Editing a minibinder against the ribonuclease VapC

The starting design was a 67-residue minibinder that laid two strands and their neighbouring loops against a largely helical surface of the bacterial ribonuclease VapC.

Target sequence: MGQLVMASSSIIYIDTSIFIYTVEGNPDYYSLLQPLWSKFQLGEIEIISSELILMETLVVPLRNANNALIADYEQLLLSSDMRLISISQSVLSQAATLRATTNLKTPDAIHAATALSVNCTQFITNDKAFRNVSGLPVVVLSEVLAS

Starting binder sequence: QRLAELAEEFKRRLREGGFPDASPLFFRDSDGDVSVFVFGPAEDKEAVREFKERVDPSFEEKLRELQ

At the centre, binder Phe39 rested against target Thr22, Tyr30, Trp37 and Leu76. The binder's first strand reached target Gln34, Gln41 and Ser79, its loops flanked target Tyr30, and its second helix formed salt bridges with target Asp72. All structures and binding effects here were computed rather than measured. Each variant was built on, and compared with, the best design up to that point, called the reference.

The first variant was S23V+F37V+G40A. Binder Ser23 had hydrogen-bonded to target Gln34, Phe37 had lain against target Val23, Asp72 and Gln75, and Gly40 had grazed target Gly25 and Tyr30. The combination was predicted to enhance affinity and became the reference. Binder Val23 now leaned on target Gln34, Val37 kept target Gln75, and the Ala40 backbone hydrogen-bonded to target Tyr30. Binder Phe39 also reached target Val23, suggesting closer seating, though no single edit could be credited.

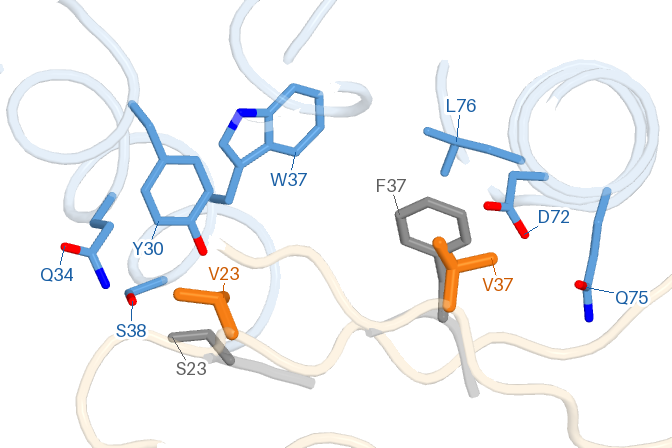
F37V and S23V, with old side chains in gray, new ones in orange, and target residues including Gln34, Asp72 and Gln75 in blue. Here and below, any dashes link polar atoms that lie close in one sampled model; the text goes by what most predictions agree on, which may be fewer bonds.

In L3D+V23L+L25I+F39L, binder Leu3 had skimmed target Gln41, Val23 had met target Gln34, Leu25 had covered target Phe40 and Gln41, and Phe39 had filled the central site. Predicted binding went down. Binder Leu23 shifted to target Trp37, Ile25 made only glancing contacts, and Leu39 lost target Val23 and Leu76. Looser packing along the first strand may have contributed.

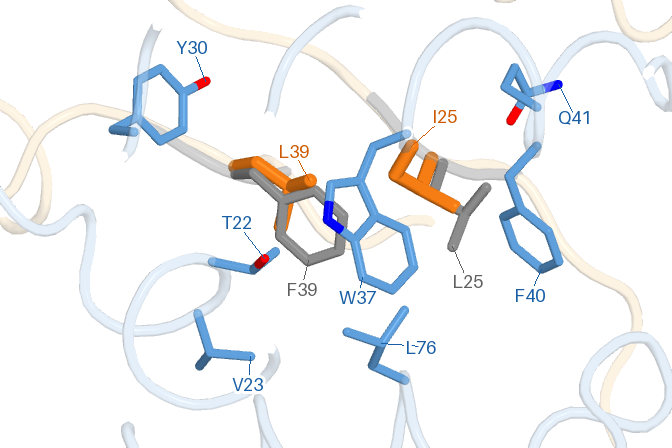
F39L and L25I near target Tyr30, Trp37, Phe40 and Gln41.

R28T replaced a binder arginine at the fringe of target Ser79 and Asp81. It was a predicted setback. Binder Thr28 gained backbone hydrogen bonds to target Ser80 and Asp81, so the contacts did not explain the decline.

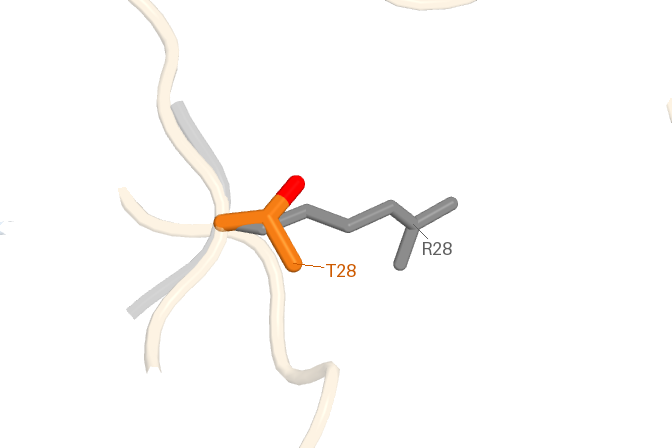
The binder edit R28T.

A40K altered the binder loop alanine whose backbone bonded to target Tyr30. In the modelled complex, this was a strongly affinity-reducing change. No reliable binding arrangement emerged, perhaps because the loop could not accommodate a long side chain.

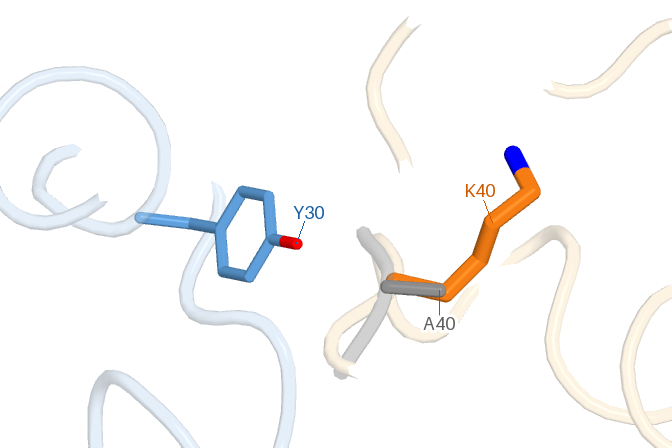
A40K laid onto the earlier design's pose, beside target Tyr30.

In A22T+F27Q+F39I, binder Ala22 had brushed target Tyr30 and Gln34, Phe27 had covered target Gln75, Ser79 and Ser80, and Phe39 had held the centre. The computed call was that binding fell. Binder Thr22 stayed peripheral, Gln27 kept only target Ser79, adding a hydrogen bond to it, and Ile39 lost target Val23, Trp37 and Leu76. Binder Val23 and Leu25 picked up target Trp37, but binder Asp21 and Ala40 each lost a backbone bond. Reduced nonpolar coverage was a plausible cause.

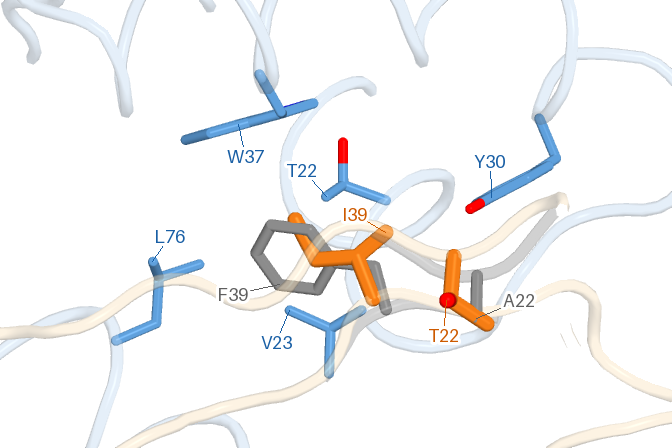
F39I and A22T with target Thr22, Tyr30, Trp37 and Leu76.

A40F returned to the binder alanine next to target Tyr30. It was likely a large setback, and the binder could not be placed with confidence. Since an aromatic ring fared like lysine, bulk seemed a better explanation than charge.

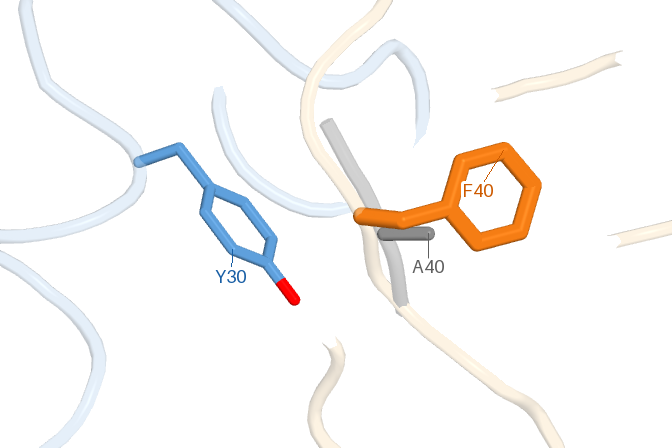
A40F beside target Tyr30.

D21L replaced a binder loop aspartate that made backbone hydrogen bonds to target Tyr30 and Gln34. The variant was predicted to reduce affinity sharply and gave no dependable pose. Backbone contacts alone did not explain this, but aspartate often braces a loop's shape in a way that leucine cannot.

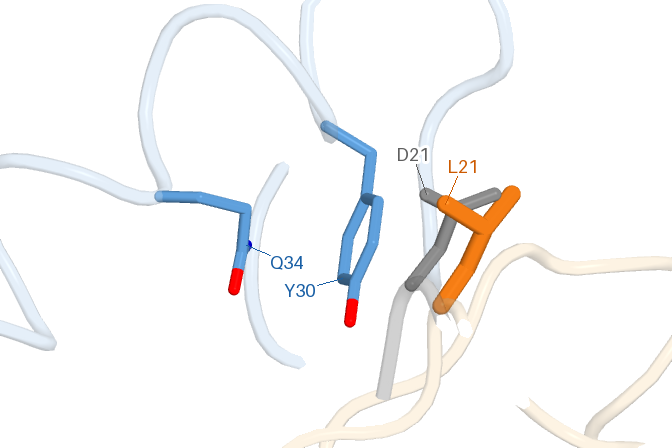
D21L with target Tyr30 and Gln34.

V23N+P24K+F27S edited the binder's first strand, where Val23 had met target Gln34, Pro24 had grazed target Gln41, and Phe27 had covered target Gln75, Ser79 and Ser80. Predicted binding was far down, with no convincing placement of the binder. Removing nonpolar surface together with a rigid proline may have cost both packing and strand shape.

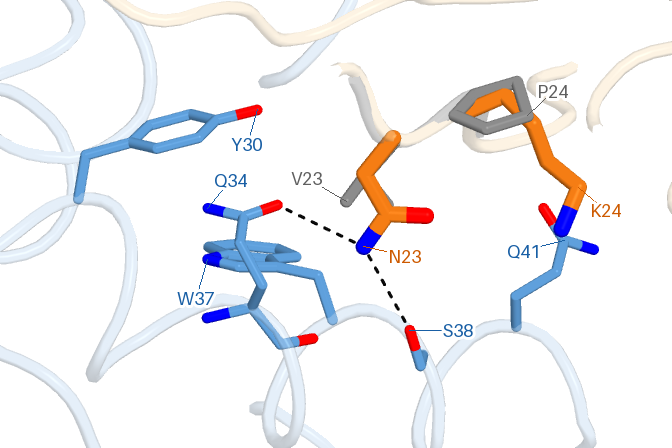
V23N and P24K near target Gln34, Trp37 and Gln41.

F39L was then made alone, replacing the binder ring that touched target Thr22, Val23, Tyr30, Trp37 and Leu76. It was a predicted improvement and was carried forward. Binder Leu39 retained target Thr22, Tyr30 and Trp37, along with the backbone bond to Tyr30. Binder Val23 gained target Trp37 and binder Val37 gained target Asp72, although binder Asp21 lost its bond to target Gln34. The smaller side chain may have let its neighbours settle closer. The earlier decline with F39L therefore probably arose from its companion edits or their combination with it.

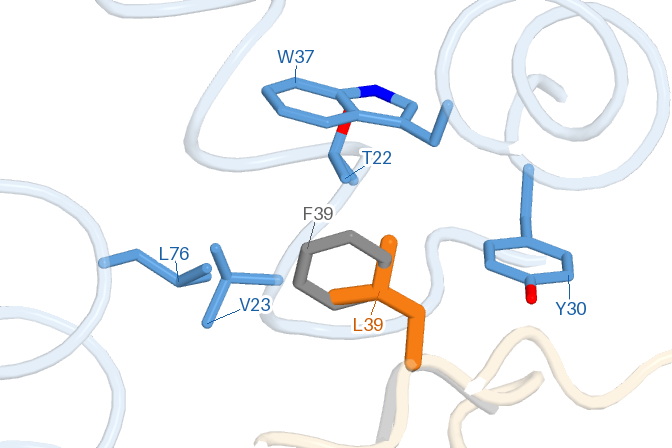
F39L among target Thr22, Val23, Tyr30, Trp37 and Leu76.

S30K changed a binder loop serine that had no persistent contact with the target. The edit was computed to enhance affinity and joined the reference. The lysine made no lasting contact either, leaving the gain unexplained, though an effect on loop shape or long-range charge attraction was possible.

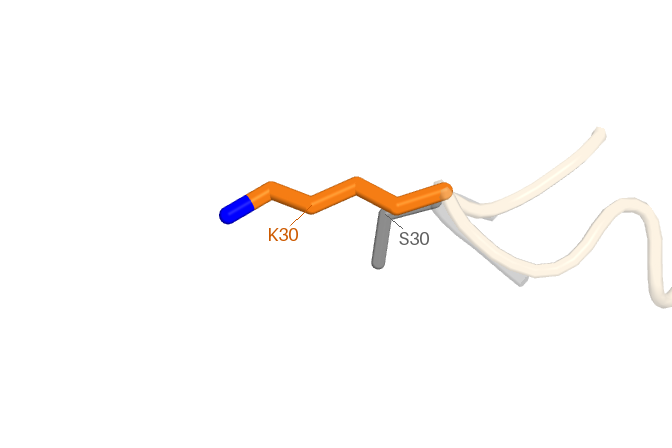
The binder edit S30K.

In G17A+F26V+D33N+V37F, binder Gly17 and Asp33 had been clear of the target, the Phe26 backbone had bonded to target Gln41, and Val37 had touched target Asp72, Gln75 and Leu76. Predicted binding was about flat, and the reference stood. Binder Val26 and Phe37 kept the same partners, suggesting that both positions tolerated either size of nonpolar side chain.

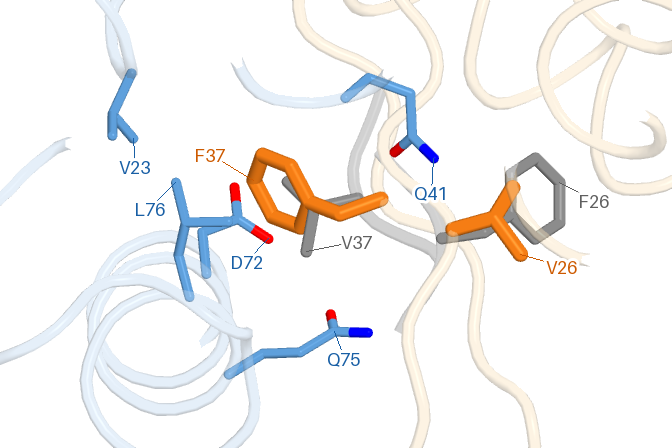
V37F and F26V with target Gln41, Asp72, Gln75 and Leu76.

V37K put a charge on the binder position facing target Asp72, Gln75 and Leu76. It was likely a setback. Binder Lys37 formed a salt bridge with target Asp72 and kept target Leu76, but lost target Gln75. Among other shifts, binder Phe26 lost its bond to target Gln41 and binder Phe27 left target Ser80. The salt bridge apparently did not repay the disturbance along the first strand.

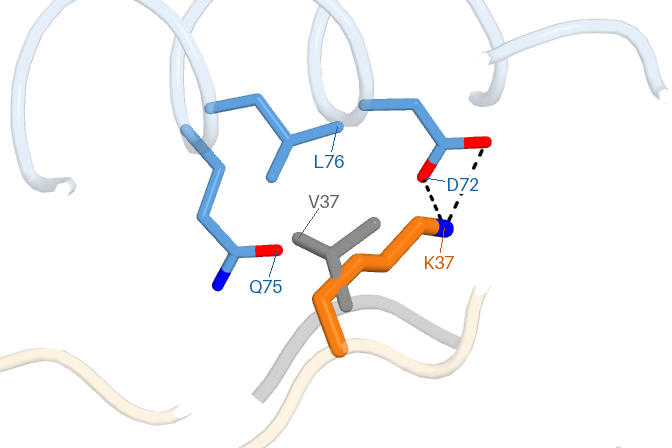
V37K beside target Asp72, Gln75 and Leu76.

In F10Y+F26V+S35Q+E61G, binder Phe10 and Glu61 had lain outside the interface, Phe26 had made its backbone bond to target Gln41, and Ser35 had scarcely reached target Gln75. The set was modelled as affinity-enhancing and became the reference. Binder Gln35 now hydrogen-bonded to target Gln75, Val26 kept the backbone bond, and Tyr10 and Gly61 stayed out of contact. Glutamine's longer reach offered a reasonable explanation, but it was not tested alone.

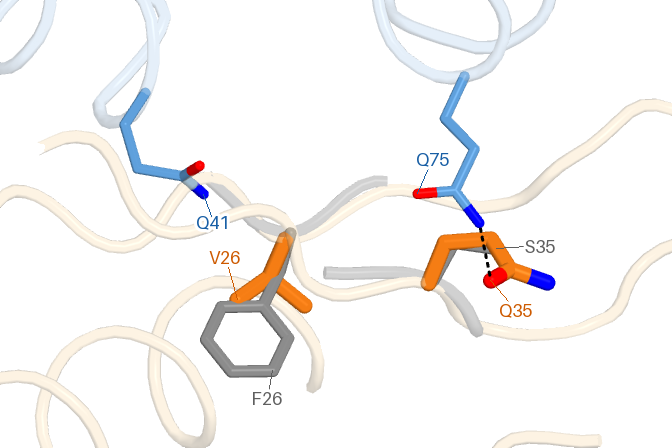
F26V and S35Q with target Gln41 and Gln75.

In A40V+P41I+A42Y+K45L, binder Ala40 had by now only skimmed target Gly25 and Tyr30, and Pro41 had rested on that tyrosine. Binder Ala42 had nestled against target Gly25 with a bond between their backbones, and Lys45 had bonded to the backbone of target Val23. Computed binding dropped steeply. Binder Val40 remained marginal, Ile41 added target Pro27, Tyr42 kept the bond but lost the packing, and Leu45 traded its bond for contact with target Glu24. Binder Arg49 gained a salt bridge to target Asp72, yet binder Leu39 and Val23 lost their packing against target Tyr30 and Trp37, respectively. Extra bulk around the loop may have levered the centre apart.

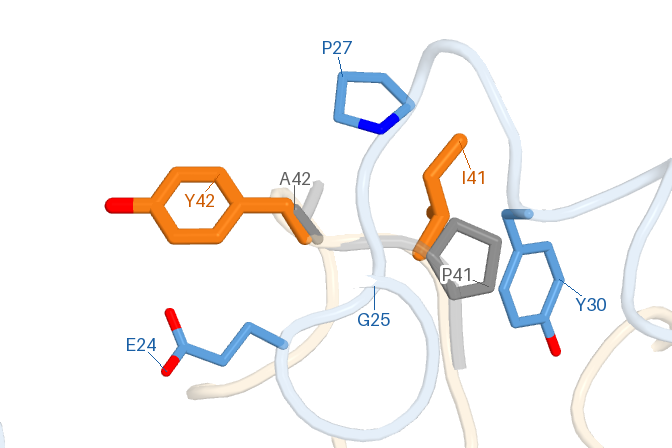
A42Y and P41I near target Glu24, Gly25, Pro27 and Tyr30.

In R28V+D29N+Q35E+K45P, binder Arg28 and Asp29 had brushed target Ser79, Gln35 had bonded to target Gln75, and Lys45 to the target Val23 backbone. The prediction was a large setback. Binder Val28 and Asn29 stayed peripheral and Glu35 still bonded to target Gln75, but Pro45 lost touch with the target. Losing the lysine's bond and placing proline in a helix were both plausible causes, though neither was isolated.

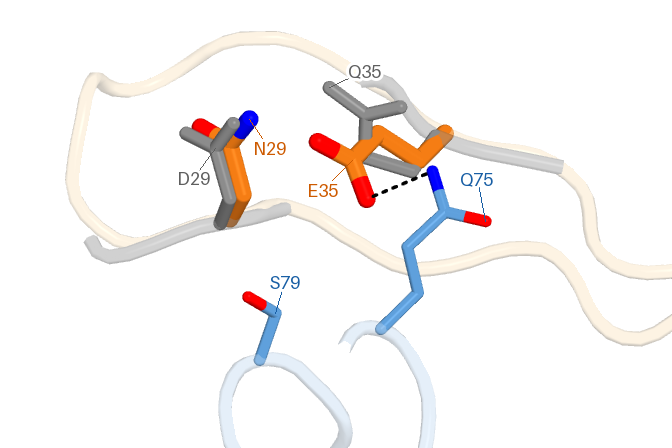
Q35E and D29N with target Gln75 and Ser79.

R12E+E46P+V55L changed binder helix residues that had no regular partner on the target. The variant was predicted to be roughly affinity-neutral and was not kept. The new residues also stayed off the interface, which probably accounted for the tolerance.

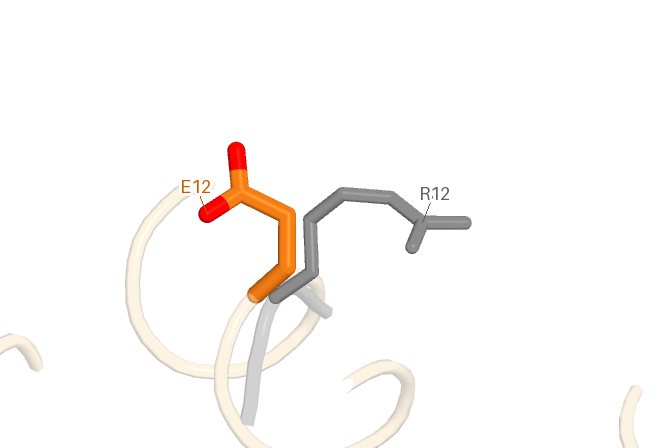
The binder edit R12E.

The best design overall carried F10Y+S23V+F26V+S30K+S35Q+F37V+F39L+G40A+E61G. It was predicted to bind far better than the starting design, and its interface was modelled with confidence.

Final binder sequence: QRLAELAEEYKRRLREGGFPDAVPLVFRDKDGDVQVVVLAPAEDKEAVREFKERVDPSFEGKLRELQ

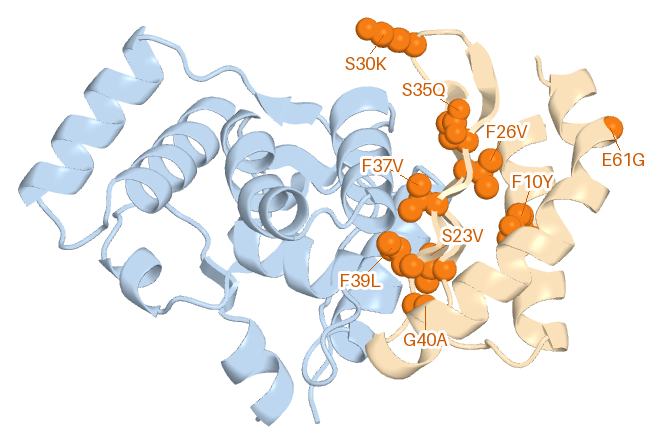
The final complex, with the target in pale blue, the binder in pale orange, and side chains that differ from the start as orange spheres.

Against this face of VapC, the predictions favored nonpolar strands edged by hydrogen bonds. At binder position 39, leucine suited the site formed by target Thr22, Tyr30 and Trp37 better than phenylalanine did. Around it, binder Val23 covered target Gln34 and Trp37, while binder Leu25, Phe27 and Val37 gathered on target Leu76 and its neighbours. The preferred design used binder Gln35 to reach target Gln75 and binder Lys45 to reach the target Val23 backbone. Backbone bonds came from binder Asp21, Val26, Leu39 and Ala42, and binder Pro41 rested on target Tyr30. Lysine was also favored at binder position 30, without a direct contact.

The predictions argued most clearly against bulk at binder position 40 and leucine at 21, and also against lysine at 37 and threonine at 28, even though those two added polar contacts. Polar replacements for binder Phe27 and removal of binder Lys45 appeared unfavorable as well, although that evidence came only from combined edits.